Student: One lysine on a helix of the Trm112p-like protein from green plants is met by several nanobody side chains at once. Here are the sequences, each numbered straight along its chain.

Target: MRLLTHNMLACNIKGVTKGFPLGIEHTRLETKESELNADFLRHIFPKLDWKAFHEAAQSVGVNNIPDQVEPVMLDDDEFLRKFHHALLEVHLEEGALICPETGRRFPVTKGVPNMLLNEDEV

Starting nanobody: EVQLVESGGGLVQPGGSLRLSCTTSTSISSLLITGWYRQAPGKQRELVASIPMAARLKYADSMKGRFTISRDNARNTVFLEMNNLTTEDTAVYYCNADKLISVDGFADYWGQGTQVTVSS

Co-folded model of the target and the binder:
Amino acid sequence: MRLLTHNMLACNIKGVTKGFPLGIEHTRLETKESELNADFLRHIFPKLDWKAFHEAAQSVGVNNIPDQVEPVMLDDDEFLRKFHHALLEVHLEEGALICPETGRRFPVTKGVPNMLLNEDEV
Amino acid sequence: EVQLVESGGGLVQPGGSLRLSCTTSTSISSLLITGWYRQAPGKQRELVASIPMAARLKYADSMKGRFTISRDNARNTVFLEMNNLTTEDTAVYYCNADKLISVDGFADYWGQGTQVTVSS
Repeated sequence: MRLLTHNMLACNIKGVTKGFPLGIEHTRLETKESELNADFLRHIFPKLDWKAFHEAAQSVGVNNIPDQVEPVMLDDDEFLRKFHHALLEVHLEEGALICPETGRRFPVTKGVPNMLLNEDEV
Repeated sequence: EVQLVESGGGLVQPGGSLRLSCTTSTSISSLLITGWYRQAPGKQRELVASIPMAARLKYADSMKGRFTISRDNARNTVFLEMNNLTTEDTAVYYCNADKLISVDGFADYWGQGTQVTVSS
């Protein structure tokens, strides 16, 4: 699971209103290099919750992401490399995503989060 | 291939309201994020609102309190409700969706656009 996917997930348990961002517990992280696409990064940037992404990056050991981004930074190759690496190259392979309100754990196995809810949770 | 079809544009007076619809050819649950962009004459296309698969809403600051994005997963439809419209809201409104297609690839899809004209 990449941090792009993490930014798009929330706890959807019935009655939960503060189910985002999910906490991250990691037992295995992997770096998988991929081709940087600057146009995609500029496209996806306004769709991200940047605060949630910055906090998630720190939780997986990536501490070089600025907490605020000015529009001119999207033309900076150094920033785009850091952004690309954190967003798309760090993979949570084993661990869990944690509801910040209820503490409910959603396991991540082989890079796939299991977001399925029990019948009493819907 | 994902097809997006917008409807609900038109001519409206200042202070009026419109509801835009976007129907997707695939399940909305298979899309990473859906949303609305607009492009006024002589301006760059800008994000209006987006709704990810997790239903965490995001709006451009200038649209907060006037515009509402929502979805109906059963009908594969995304809505944009626009209230208190001004001449500044005159633009072509585009539905957009992003889909994860590979380990290192994303596809973005766009509708043809629907014209919104705010004039007295």

Tutor: That is the target's K47, touched by the binder's I33, Y37, K58, N96 and D98. Every structure and binding effect here is a computational prediction, not a measurement.

Student: What does F106Y do in the binder's CDR3?

Tutor: The modelled interaction gets much stronger. Phenylalanine rests against the target's L4, F40 and L88; tyrosine keeps F40 and L88 but trades L4 for N37. Its ring probably preserves the greasy contact while its hydroxyl suits a polar edge. The edit is carried forward.

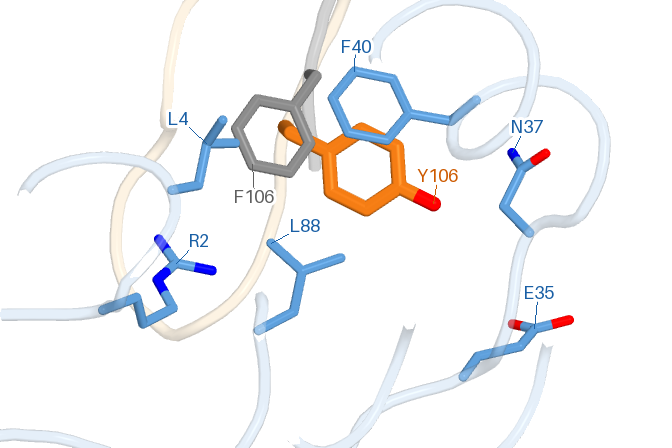
F106Y beside target N37, F40 and L88, with the old side chain gray, the new one orange and target residues blue. These views use one predicted model apiece and draw its polar contacts as dashes; only those that persist from model to model count as bonds in the text.

Student: And A54S, in CDR2?

Tutor: Predicted affinity rises. Serine keeps alanine's backbone hydrogen bond to target M8 and its contacts with L9 and A10. It also bonds to the M8 backbone through its small hydroxyl, which may explain the gain. This joins the best design so far.

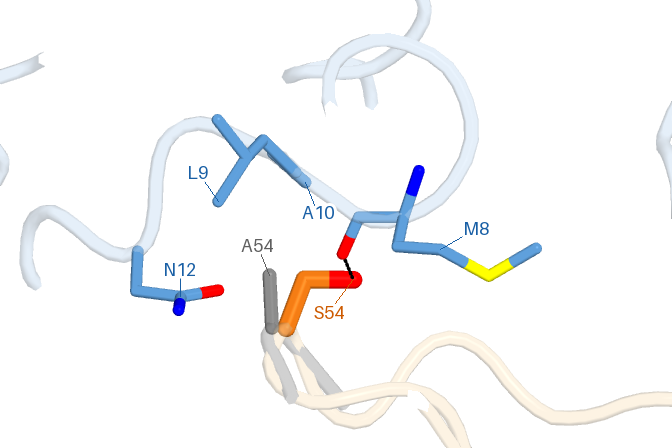
A54S beside target M8, L9 and A10.

Student: What about G105Q, in CDR3?

Tutor: That design is far less likely to bind, by the model. Glycine's backbone hydrogen-bonds to target R2, whereas glutamine hardly reaches it. The loop may need a backbone shape that glycine adopts most easily, so glycine stays.

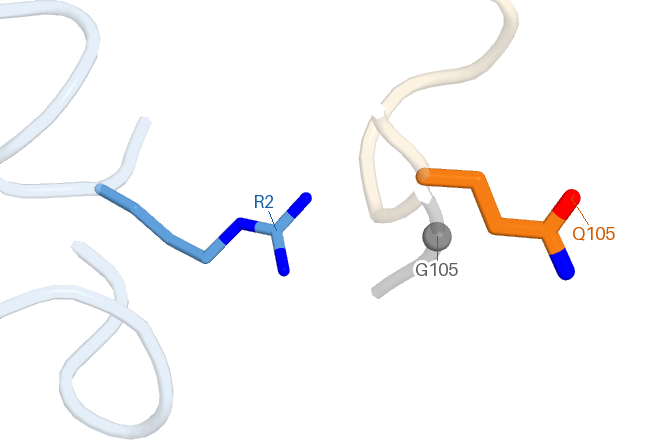
G105Q beside target R2.

Student: How does L32Q fare, in CDR1?

Tutor: It is predicted to be very harmful. Leucine nestles against target L4, T5 and M8. Glutamine finds no lasting contact, and CDR2 loses contacts with M8 too. A polar amide seems ill suited to this largely hydrophobic patch.

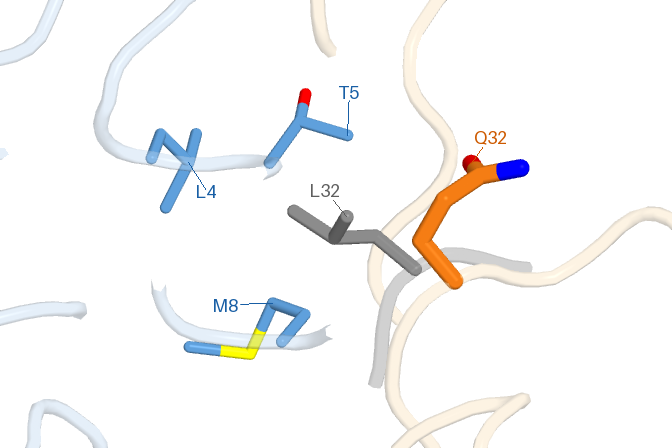
L32Q with target L4, T5 and M8.

Student: And N96F, in CDR3?

Tutor: Predicted affinity falls sharply. Asparagine hydrogen-bonds to target K47, which phenylalanine's side chain cannot do. The model cannot place this binder reliably, so blaming the lost bond or the added bulk is only inference.

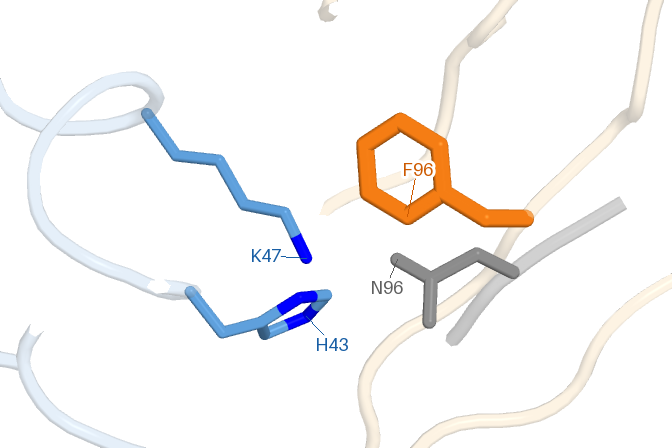
N96F with target H43 and K47.

Student: What happens with S54Y?

Tutor: The modelled interaction gets weaker. Serine's hydrogen bonds to target M8 and its contact with A10 disappear, leaving tyrosine against L9. The ring is probably too large to sit as serine does.

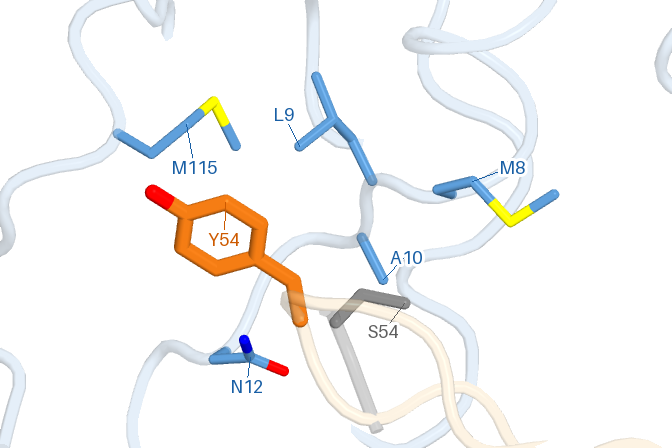
S54Y near target M8, L9 and A10.

Student: What about S54N+L100Y?

Tutor: Predicted affinity hardly moves, so neither is kept. Asparagine exchanges the bonds to target M8 for bonds to A10 and N12. In CDR3, tyrosine keeps leucine's contact with target R2, adds L4 and hydrogen-bonds to T5. Gains and losses may cancel, but the pair hides each edit's own effect.

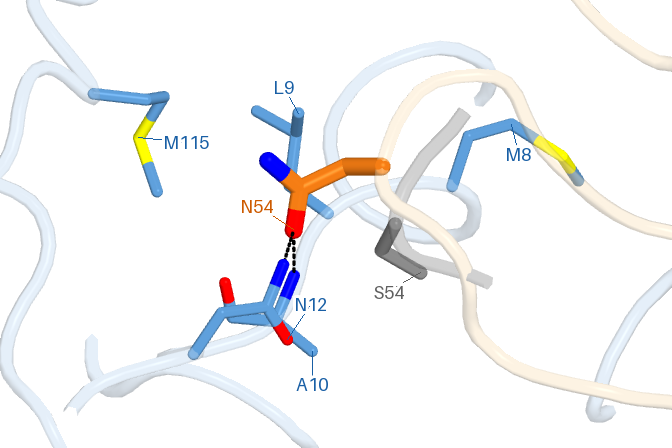
S54N near target M8, A10 and N12.

Student: And V103R, in CDR3?

Tutor: It is predicted to be harmless, with no real gain, so valine stays. The backbone bond to target R2 survives. Arginine forms a salt bridge with target E93 but brings its positive charge near target K32, which valine simply touches. Attraction and repulsion may offset each other.

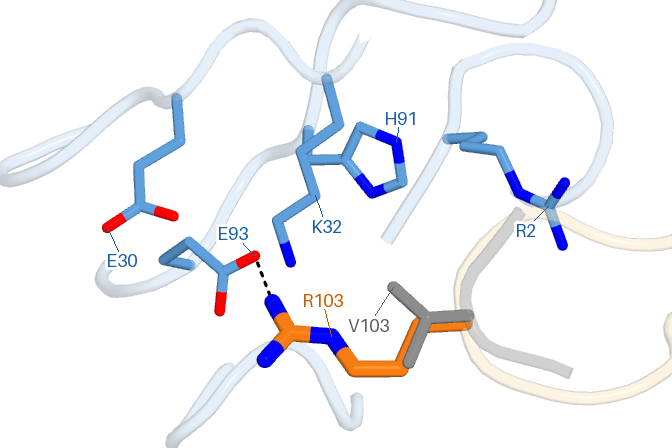
V103R among target R2, K32 and E93.

Student: What comes of M53S+D104N?

Tutor: The design is much more likely to bind, by the model, and becomes the best design so far. In CDR2, serine gives up methionine's contacts with target M8 and L9. In CDR3, aspartate's backbone bond to R2 gives way to asparagine's bond to the target's E35 backbone. The binder shifts: its S54 releases M8, while its R56 engages target N12 and I13. The new seating may explain the gain, but neither edit can take the credit alone.

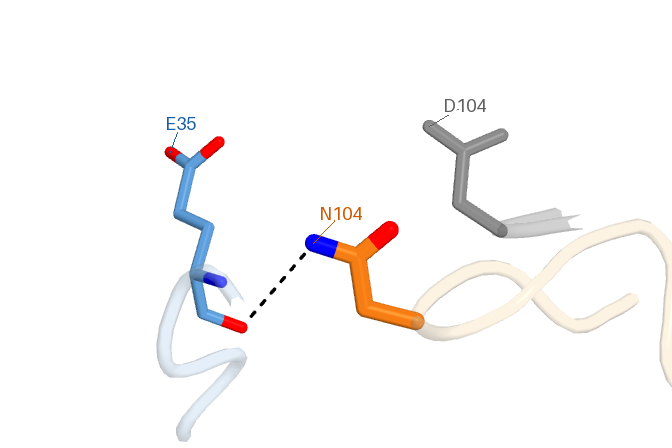
D104N beside target E35, with the old binder laid onto the new pose.

Student: How about V103I?

Tutor: The modelled interaction stays about the same, and valine remains. Both residues bond to target R2 through the backbone, which probably explains why the side chain matters so little here.

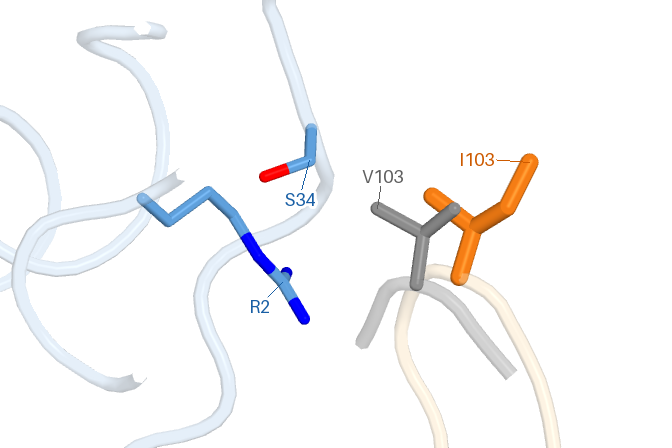
V103I near target R2 and S34.

Student: And S50E+R56L, both in CDR2?

Tutor: Predicted affinity drops steeply. Serine only grazes target K47, while arginine hydrogen-bonds to the backbone of target N12, I13 and V16. Leucine's side chain cannot make such bonds. With no dependable placement for this binder, though, the loss cannot be pinned on either edit.

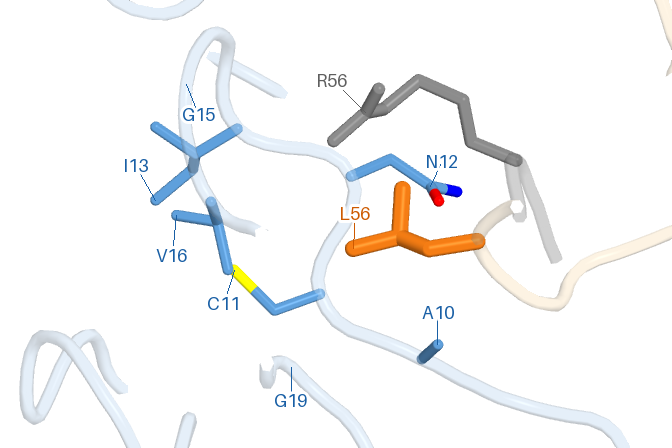
R56L beside target N12, I13 and V16.

Student: What about R56L+Y59E?

Tutor: Together they are predicted to be very harmful. Besides arginine's bonds, the binder loses a CDR2 tyrosine that lies along target T17, K18, G19 and F20 and hydrogen-bonds to the G19 backbone. Neither replacement holds a contact, so the grip on this target loop seems to fail.

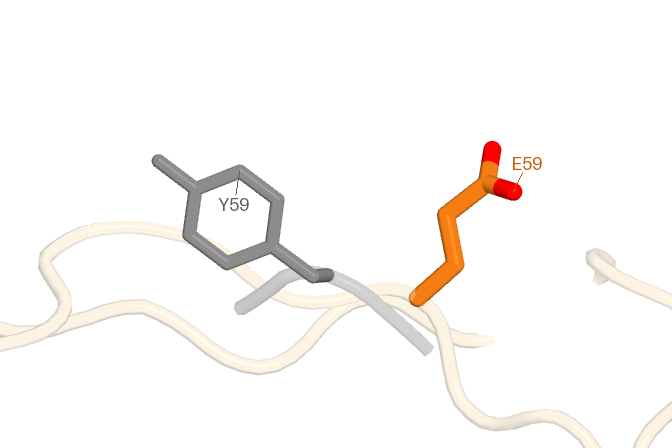
Y59E, with the old binder laid onto the new pose and no target residue close enough to draw.

Student: What does N104M do?

Tutor: The design is about as likely to bind, by the model, and asparagine stays. Methionine loses the bond to the target's E35 backbone and finds nothing in its place, suggesting that this bond contributes little.

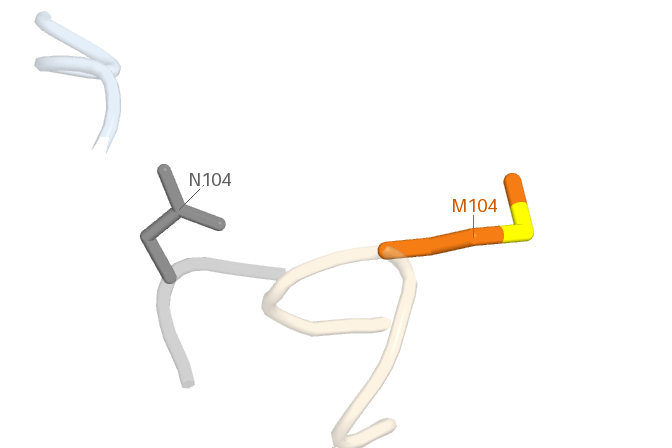
N104M, with the old binder laid onto the new pose and no target residue near enough to show.

Student: And I33D+A55Y, in CDR1 and CDR2?

Tutor: The modelled interaction gets far weaker. Isoleucine touches target M8 and K47; aspartate forms a salt bridge with K47 but abandons M8. Alanine skims target M8, A10 and N12, and tyrosine settles on nothing. The binder shifts, and its framework residues Y37 and L47 leave the target. Either edit could be responsible, and the salt bridge does not compensate.

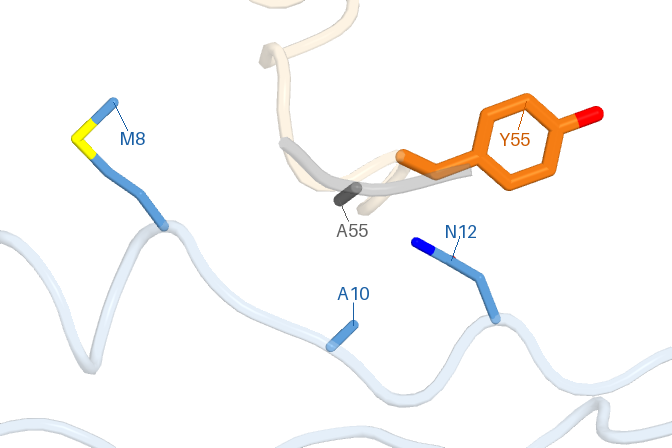
A55Y near target M8, A10 and N12.

Student: How does Y59D fare?

Tutor: Predicted affinity falls a long way. Aspartate loses all of tyrosine's contacts with target T17 through F20. This single edit isolates the position: a short, charged side chain apparently cannot replace a broad ring along that loop.

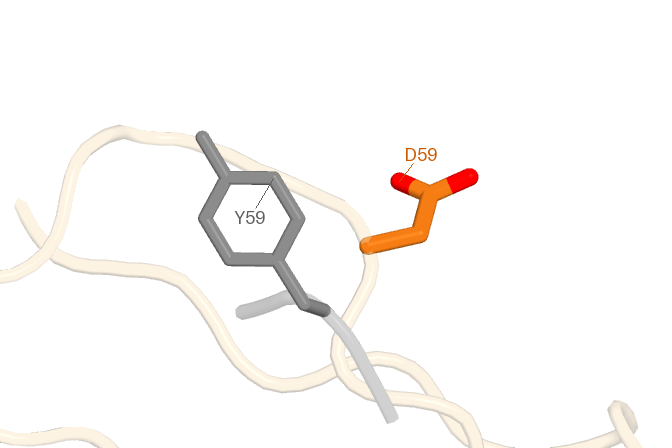
Y59D, with the old binder laid onto the new pose and no target residue within drawing range.

Student: What about I33F?

Tutor: It is predicted to do serious harm. Phenylalanine keeps target K47 but exchanges M8 for I44, and the binder's S54 and R56 lose backbone bonds to target N12. Being hydrophobic seems insufficient here; isoleucine's size and shape probably matter.

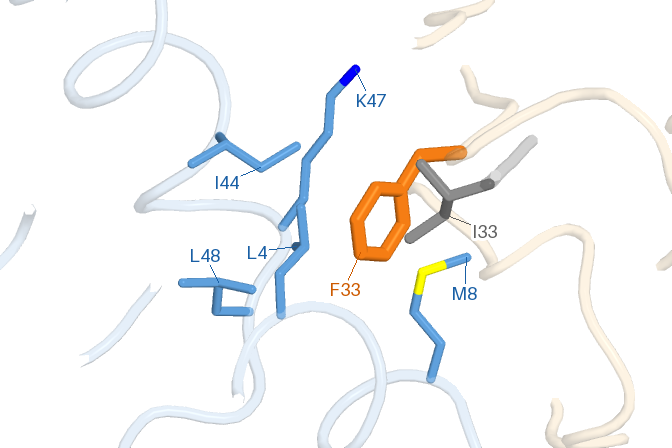
I33F among target M8, I44 and K47.

Student: And S54P+L57Q, in CDR2?

Tutor: This design is much less likely to bind, by the model. Proline, which lacks a backbone NH, touches target N12 without serine's backbone bond to it. Leucine brushes target V16 and T17, while glutamine holds no contact. The binder shifts, and its L47 leaves target P46 and K47. Proline may distort the loop, but its effect cannot be separated from glutamine's.

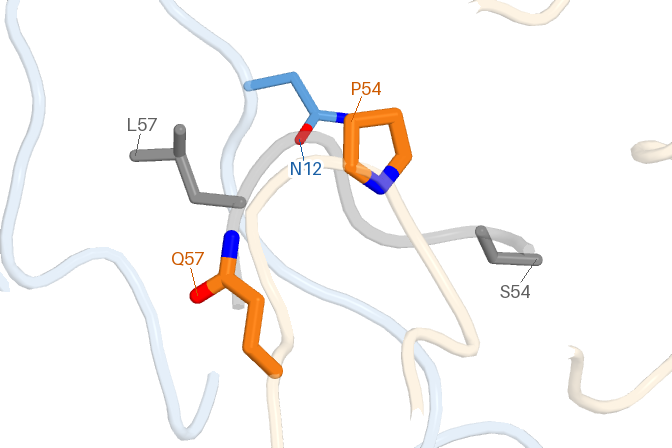
S54P+L57Q near target N12, with the old binder laid onto the new pose.

Student: Which design is best overall?

Tutor: The one carrying M53S+A54S+D104N+F106Y. It is far more likely to bind than the start, by the model, and its interface is confidently predicted.

Final nanobody: EVQLVESGGGLVQPGGSLRLSCTTSTSISSLLITGWYRQAPGKQRELVASIPSSARLKYADSMKGRFTISRDNARNTVFLEMNNLTTEDTAVYYCNADKLISVNGYADYWGQGTQVTVSS

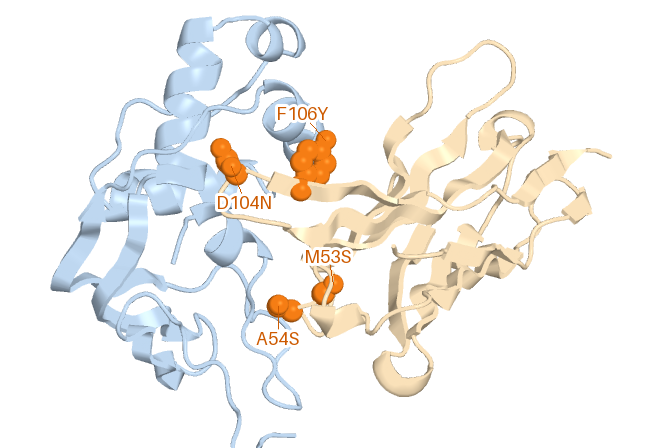
The whole final complex, with the target pale blue, the binder pale orange and the side chains that differ from the start as orange spheres.

Student: So what does this target want from a binder?

Tutor: The predictions favor aliphatic side chains at binder positions 32 and 33 against target M8, and polar partners such as N96 and D98 for target K47. They favor tyrosine at 106 against target F40, and at 59 along the loop from T17 to F20. Binder position 54 does well with a small serine and 105 with glycine. Serine at 53 and asparagine at 104 are favored as a pair. The binder's R56 appears to anchor the target backbone around N12, though it is never changed alone. Positions 103 and 104 tolerate the alternatives tried.

The predictions argue against glutamine at 32 or 105, aromatic bulk at 33, 54 or 96, and aspartate at 59. A new salt bridge seems to offer little when it comes with a nearby like charge or with lost contacts elsewhere.